How does a small protein grip a surface where greasy and polar groups lie side by side? This site on the pilin of Snodgrassella alvi mixes the hydrocarbon side chains of a helix with charged residues and loops rich in hydrogen-bonding groups. A binder has to cover the greasy parts while finding partners for any polar atoms it hides from water.

The target sequence is: MARSQASEASSLAAGLKTQIIDNLQNSNCKSGPNNALDTAIDRQTGKYGVAEIGGTATTGSISANGATGCTITYTVNATKVSSAIASKTLILDVLKNGSLKKNGGTMPDKYIPKAFTI

The starting design, a 91-residue minibinder, is: SSFRISKYLVPLFVKELKELLKNKKLSKEQREAIEKAYKQIKNGAGIIVLSREEARILLDLLQGVAEKTEAEVDRAIFKKVVEKYLKKLAQ

Structure prediction before any mutation:
């Protein structure tokens, strides 16, 4: 149950990664002016949690394993989810090679979707 | 024609323009367009000013280069920027 519910993060993150790529054309992660959060665009609400764009675009490295500076944070709902993951968070770095790497959060490791690297 | 290259992409553009200049088969016109762009982006705040002909020559070359960019995210952004300016030039 918990692992299945947490897998929603992968689906939501894929959508937000596409938005981040669009925003990076202007050196932004978030969609509002001057990297301001635009909740209508930068936030996706799923059945079990909410994913949101964050971070600040890098201006340096071109390494494929380097960070874009952009993040996606998934926050599990407080109710109507497994108690093992309720209110837990996943903080993901978007890397230049397209992968999403865990950079923090409170979700127990055993529930973190395998799609994310560590 | 004026091209604004975001700070995120400037290092990639500098790298790719330098790589293009290593091609010994460039025409005189191709080499001149690349050199003009390289000097401007290396010294400026990500703005390149070219004639319409120079811009078309450069963007056609960059279109091919964008496909070879290793990092998936940067490749996607580079392709979008080149396509944007090619469309703008055609108007």
């Amino acid at each position: 149950m918990a692992r299945s519910q947490a897998s929603e993060a992968s689906s939501l993150a894929a959508g937000l990664k596409t938005q981040i790529i669009d925003n990076l054309q202007n050196s932004n992660c978030k969609s509002g002016p001057n990297n301001a959060l635009d909740t209508a665009i930068d936030r996706q609400t799923g059945k079990y949690g909410v994913a949101e764009i964050g971070g600040t675009a890098t201006t340096g490295s071109i390494s494929a394993n380097g960070a874009t500076g952009c993040t996606i944070t998934y926050t599990v709902n407080a109710t109507k989810v497994s108690s093992a993951i309720a209110s837990k968070t996943l903080i993901l770095d978007v890397l230049k090679n397209g992968s999403l790497k865990k950079n923090g959060g409170t979700m127990p490791d055993k529930y973190i979707p395998k799609a994310f690297t560590i | 024609s004026s091209f604004r290259i975001s700070k995120y992409l400037v290092p990639l553009f500098v790298k790719e323009l330098k790589e293009l200049l290593k091609n010994k088969k460039l025409s005189k016109e191709q080499r001149e367009a690349i050199e003009k762009a390289y000097k401007q982006i290396k010294n400026g705040a990500g703005i390149i000013v070219l004639s319409r002909e120079e811009a078309r020559i450069l963007l056609d070359l960059l279109q091919g280069v964008a496909e070879k960019t290793e990092a998936e995210v940067d490749r996607a952004i580079f392709k979008k920027v080149v396509e944007k300016y090619l469309k703008k030039l055609a108007q």

Every structure here is computed, and every verdict on binding is drawn from those predictions, with nothing measured.

The binder initially meets the pilin with two regions. Its first helix and the loop before it lie along target Leu24 to Ser27 and reach Gly60 and Ile62. Its fourth helix and the preceding loop face target Ile21, Gln25, Ala64 and Lys96. Each trial mutates the baseline, meaning the best design so far.

What happens when V73T and D74G are made together in the fourth helix? The pair is strongly disfavored by the calculation, which no longer places the binder reliably. In the baseline, binder Val73 touches target Ile21 and Lys96, while binder Asp74 forms a salt bridge with that lysine. Threonine brings a hydroxyl to a greasy contact, and glycine removes the charge and tends to loosen helices. Either could be responsible.

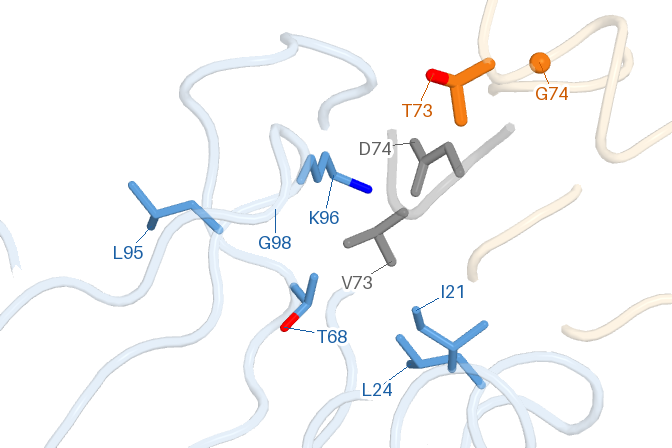
V73T and D74G laid onto the earlier design's pose near target Ile21 and Lys96, with old side chains in gray, new ones in orange and target residues in blue. Only one of the repeated predictions is pictured each time, with dashes for its possible hydrogen bonds; the text follows the consensus of the predictions, so the two can differ.

How about Y8F in the first helix, with A71V in the loop? These are predicted to weaken binding greatly, and the pose becomes uncertain. Binder Tyr8 lies against target Leu24, Ser27 and Thr68 and hydrogen-bonds to Lys96, using a hydroxyl that phenylalanine lacks. Valine also adds bulk where binder Ala71 meets target Ala64 and Lys96. The two effects cannot be separated here.

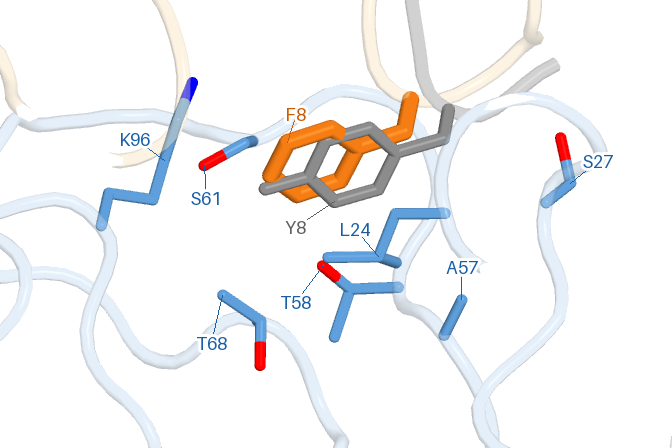
Y8F, with target Leu24, Ser27, Thr68 and Lys96 around it.

Does it matter if one positive residue replaces another, as in K80R? It does: the mutation is predicted to boost binding. Lys80, on the binder's fourth helix, touches only target Gln25. Arginine keeps that contact and adds a salt bridge to target Asp22, probably because its longer side chain and broad charged tip reach the carboxylate more easily. K80R joins the baseline.

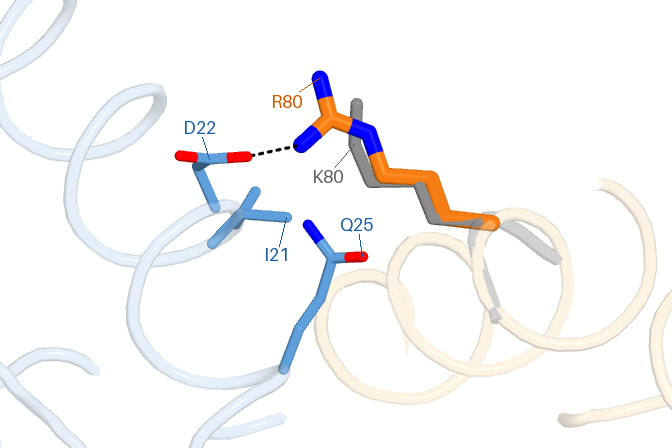
K80R beside target Ile21, Asp22 and Gln25.

What does S6A do in the loop before the first helix? The variant is far inferior by the score and has no dependable pose. Binder Ser6 hydrogen-bonds to target Ser27 and to the backbone of Leu24 and Gln25. Alanine has no hydroxyl to offer, which may matter in this particular design.

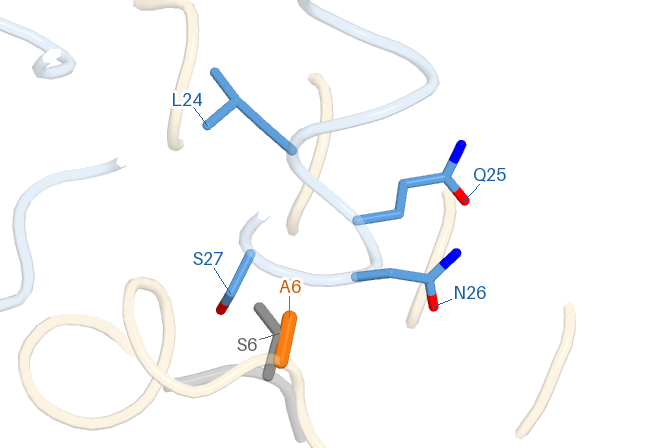
S6A laid onto the earlier design's pose, near target Leu24, Gln25, Asn26 and Ser27.

And if S6A is accompanied by T69I? This combination is favored by the calculation. Binder Ala6 gives up the serine's hydrogen bonds but still rests against target Asn26 and Ser27, so those bonds are not indispensable. T69I is the only difference from the previous trial, yet this binder loop position makes no consistent target contact as threonine or isoleucine. The contacts do not explain the reversal, though an effect on the loop's shape is conceivable. Both mutations are carried forward.

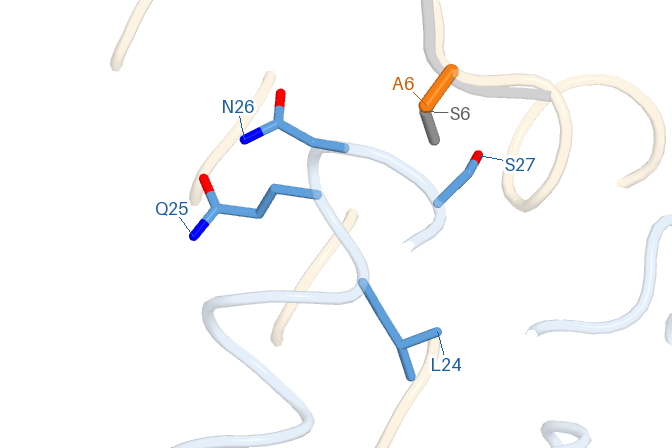
S6A next to target Leu24, Gln25, Asn26 and Ser27.

Next, what comes of K15R with V73L? Together they are predicted to strengthen binding. Binder Arg15 touches target Ile62, as the lysine did. Binder Val73 contacts only target Lys96 in this baseline, whereas leucine also reaches Lys17, Ile21 and Gly98 and keeps the backbone hydrogen bond to Lys96. Binder Arg80 now meets target Ile21 too. Fuller coverage of this patch is a plausible cause, although neither mutation is tested alone. Both enter the baseline.

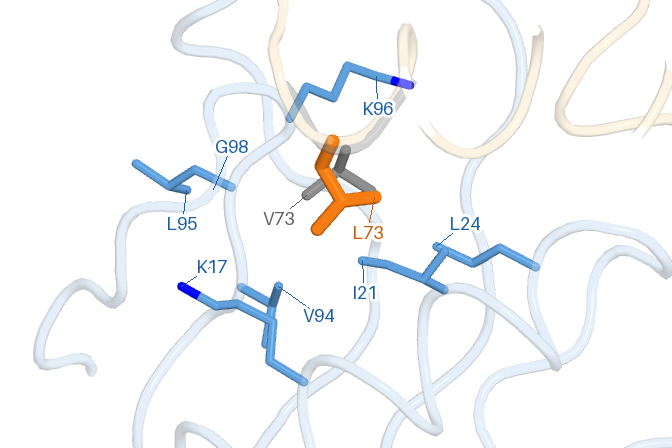
V73L among target Lys17, Ile21, Lys96 and Gly98.

What about a still larger side chain there, with L73F? It is predicted to diminish binding, so leucine stays. The binder's phenylalanine retains the leucine's contacts and adds target Val94, which shows that touching more residues need not help. A rigid ring may fit this space less comfortably, but the contacts themselves reveal no defect.

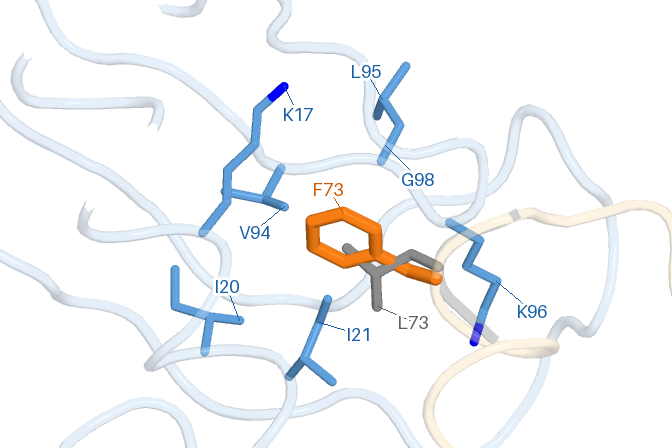
L73F with target Lys17, Ile21, Val94, Lys96 and Gly98.

Does the picture change when L73F is paired with I77V, one helical turn away? The result is about level with the baseline by the score. Binder Phe73 now reaches target Ile20 as well as Val94, while binder Val77 keeps the isoleucine's contacts with target Ile21, Leu24 and Gln25. Since L73F alone is disfavored, the smaller neighbor seems to compensate, perhaps by making room for the ring. Neither mutation is adopted.

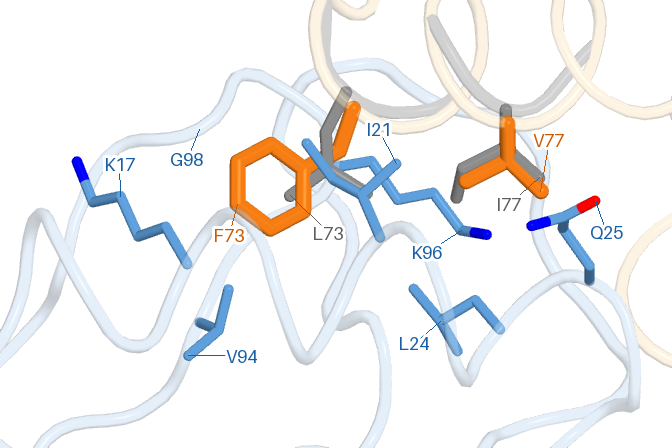
L73F and I77V facing target Lys17, Ile21, Leu24, Gln25 and Val94.

How does the interface respond to D74W? The calculation disfavors it heavily and cannot settle on a bound arrangement. Tryptophan removes the binder's salt bridge to target Lys96 and puts a bulky ring in its place. This lone mutation points to a preference for a small acid at position 74, consistent with the earlier glycine variant, though lost charge and added bulk may both contribute.

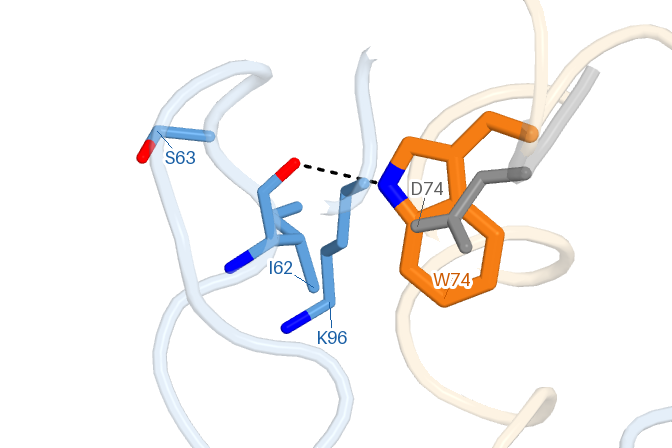
D74W near target Ile62, Ser63 and Lys96.

What if Y8F is combined with E70M? Predicted binding is much weaker. Binder Phe8 keeps the ring's contacts but loses the hydrogen bond to target Lys96, and the salt bridge from binder Asp74 to that lysine disappears too. Binder Met70 leaves target Ala64, which the glutamate touched, while binder Glu72 picks up target Gly98. The tyrosine hydroxyl may help hold the lysine in position, but E70M could share the blame.

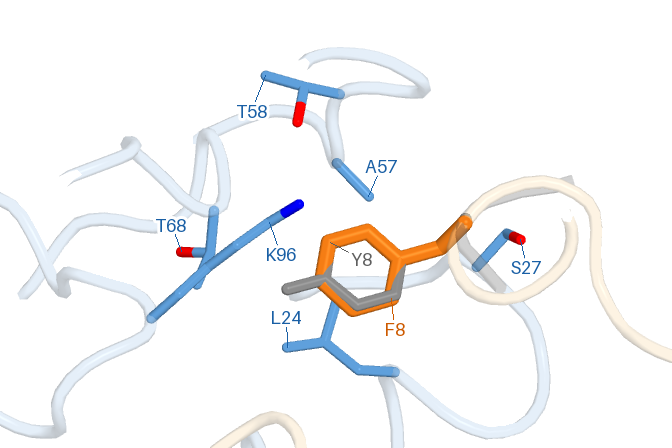
Y8F in the space bordered by target Leu24, Ser27, Thr68 and Lys96.

Where do E70L and V81T lead? They give a design that is inferior by the score. Like methionine, leucine at binder position 70 has no lasting contact with target Ala64. On the fourth helix, binder Thr81 only grazes target Gln25, which the valine rested against, and binder Ala6 loses target Ser27. Several small losses at the edges may add up, with neither mutation singled out.

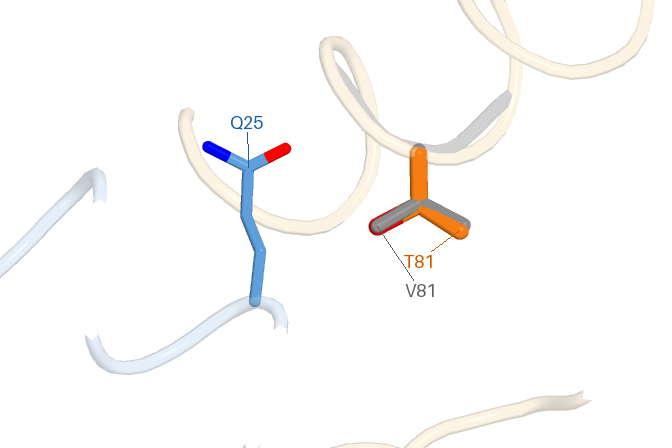
V81T opposite target Gln25.

What is the effect of introducing arginines through A6R and D74R? The pair is predicted to diminish binding sharply, leaving no trustworthy pose. D74R turns the binder's acidic partner for target Lys96 into a like charge, which should repel it. A6R puts a long, charged side chain where alanine sits against target Asn26 and Ser27. The charge reversal fits the earlier results at position 74, but it is not isolated here.

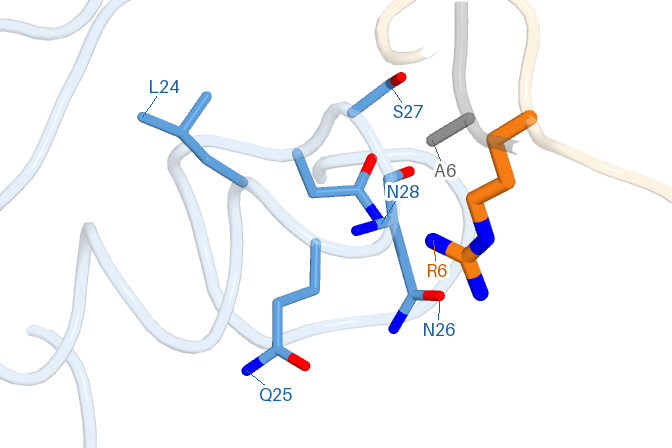
A6R laid onto the earlier design's pose, near target Gln25, Asn26, Ser27 and Asn28.

How does A6Y fare on its own? Predicted binding is essentially unchanged. The binder's tyrosine touches target Asn26 but gives up the alanine's contact with Ser27. Position 6 can apparently hold a large side chain, so bulk there is an unlikely explanation for the previous trial. The baseline keeps alanine.

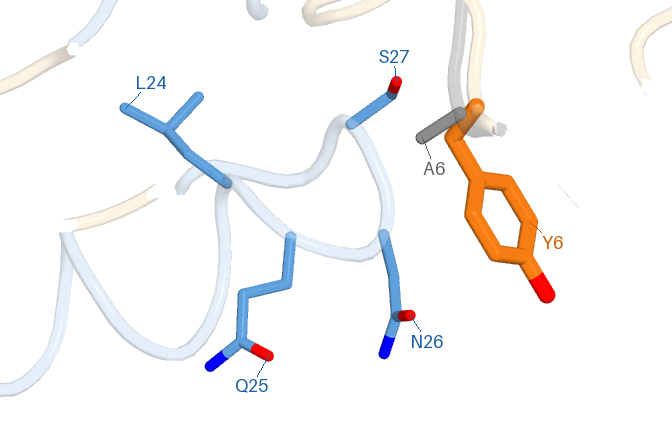
A6Y alongside target Asn26 and Ser27.

What follows from two aromatic substitutions, E70F and R80Y? They are strongly disfavored by the calculation, and the binder's placement is left in doubt. In the baseline, binder Arg80 lies across target Ile21 and Gln25 and pairs with Asp22, a salt bridge tyrosine cannot make. Phenylalanine also replaces the binder glutamate beside target Ala64. Losing the bridge is a reasonable suspect, but every variant with a hydrophobic residue at position 70 has scored below the baseline too.

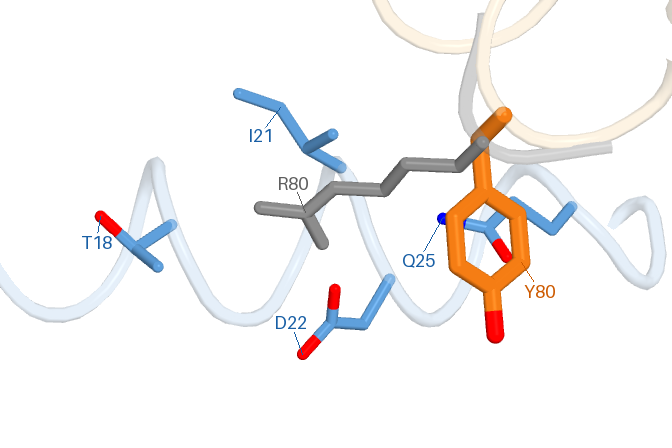
R80Y with target Thr18, Ile21, Asp22 and Gln25.

What do L12Q and L73A do together? They are predicted to weaken binding severely, and no convincing complex emerges. Alanine is probably too short to span target Lys17, Ile21, Lys96 and Gly98 as binder Leu73 does. Binder Leu12, in the first helix, only brushes target Ile62, but a polar replacement could disturb the binder's own packing, so either mutation may contribute.

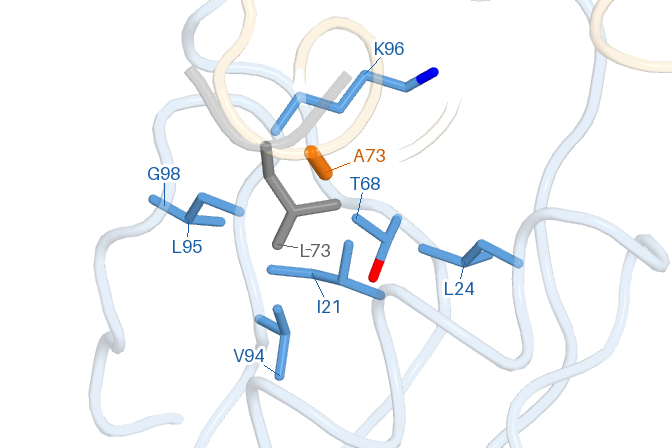
L73A near target Ile21, Val94, Lys96 and Gly98.

Does K7T make a difference at the start of the first helix? The calculation is largely indifferent to it. Binder residue 7 hydrogen-bonds to target Ser27 through its backbone, so threonine can keep that bond. A new contact with target Thr59 brings no clear predicted benefit, and lysine remains.

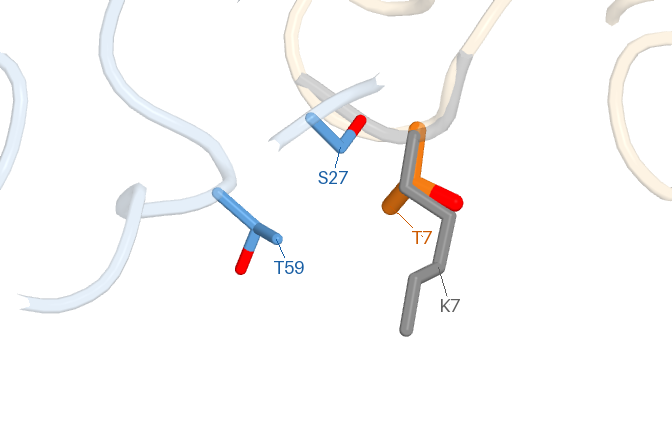
K7T beside target Ser27 and Thr59.

How do R15Q and V81P compare with the baseline? They are far inferior by the score. Binder Gln15 still touches target Ile62, but Pro81 hardly reaches target Gln25. Elsewhere, binder Arg80 loses target Ile21, and binder Ala6 loses Asn26 and Ser27. Proline lacks the backbone NH that a helix needs, so a distorted fourth helix could explain these scattered losses, although the charge removed by R15Q may also count.

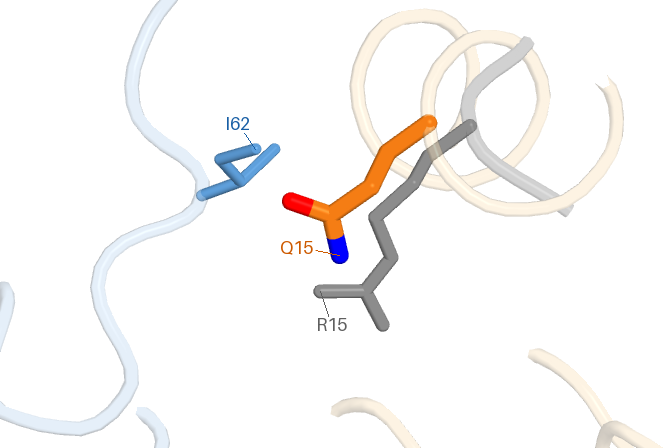
R15Q next to target Ile62.

What happens when A71L enlarges a side chain in the binder's loop? The mutation is disfavored by the calculation. Leucine keeps the contacts with target Ala64 and Lys96 and adds Asn97, while binder Pro11 gains target Ile62. However, Lys96 loses its hydrogen bond with binder Tyr8 and its backbone bond with binder Glu72. Extra bulk seems to disturb the arrangement around the lysine, a reading that also fits the earlier A71V variant.

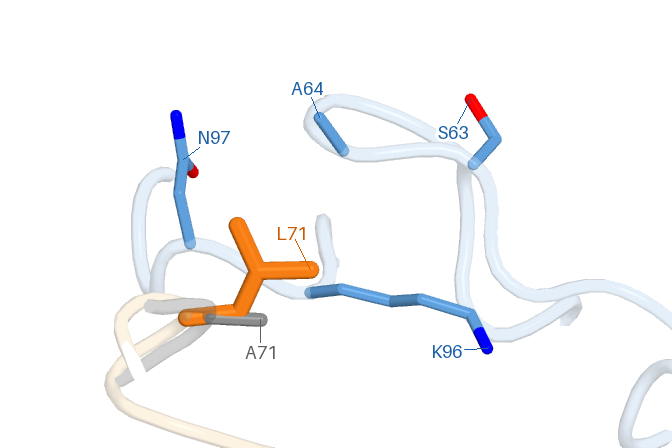
A71L among target Ser63, Ala64, Lys96 and Asn97.

The best design overall carries S6A, K15R, T69I, V73L and K80R. It is far superior to the starting design by the score, and its interface is predicted with confidence.

Its sequence is: SSFRIAKYLVPLFVRELKELLKNKKLSKEQREAIEKAYKQIKNGAGIIVLSREEARILLDLLQGVAEKIEAELDRAIFKRVVEKYLKKLAQ

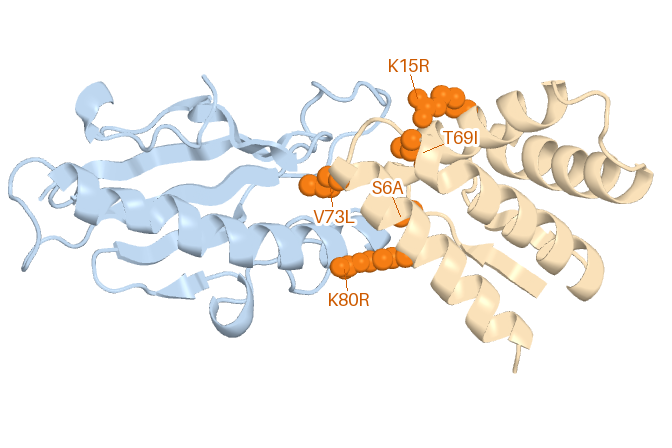
The whole final complex, with the target in pale blue, the binder in pale orange and the side chains that differ from the start as orange spheres.

So what does this pilin want from a binder? The predictions favor a close polar fit around target Lys96: a hydrogen bond from binder Tyr8, a salt bridge from Asp74, and backbone hydrogen bonds from residues 72 and 73, with a small alanine at 71. Along the target's helix, they favor medium-sized hydrophobic side chains, with binder Leu73 and Ile77 covering target Ile21 and its neighbors, and an arginine at 80 that reaches target Asp22. Phenylalanine at 73 breaks even only alongside a smaller residue at 77.

At the margins, binder positions 6 and 7 tolerate some change, although alanine at 6 is favored only with Ile69, which has no steady target contact. Binder Arg15, Glu70 and Val81 are worth retaining, on the weaker evidence of paired mutations.

The predictions argue against replacing the acid at 74 or adding bulk at 71. Less directly, they also discourage removing the Tyr8 hydroxyl, putting a tiny or polar residue at 73, and placing proline in the fourth helix. Extra contacts alone do not earn a better prediction, least of all when they cost target Lys96 its polar partners.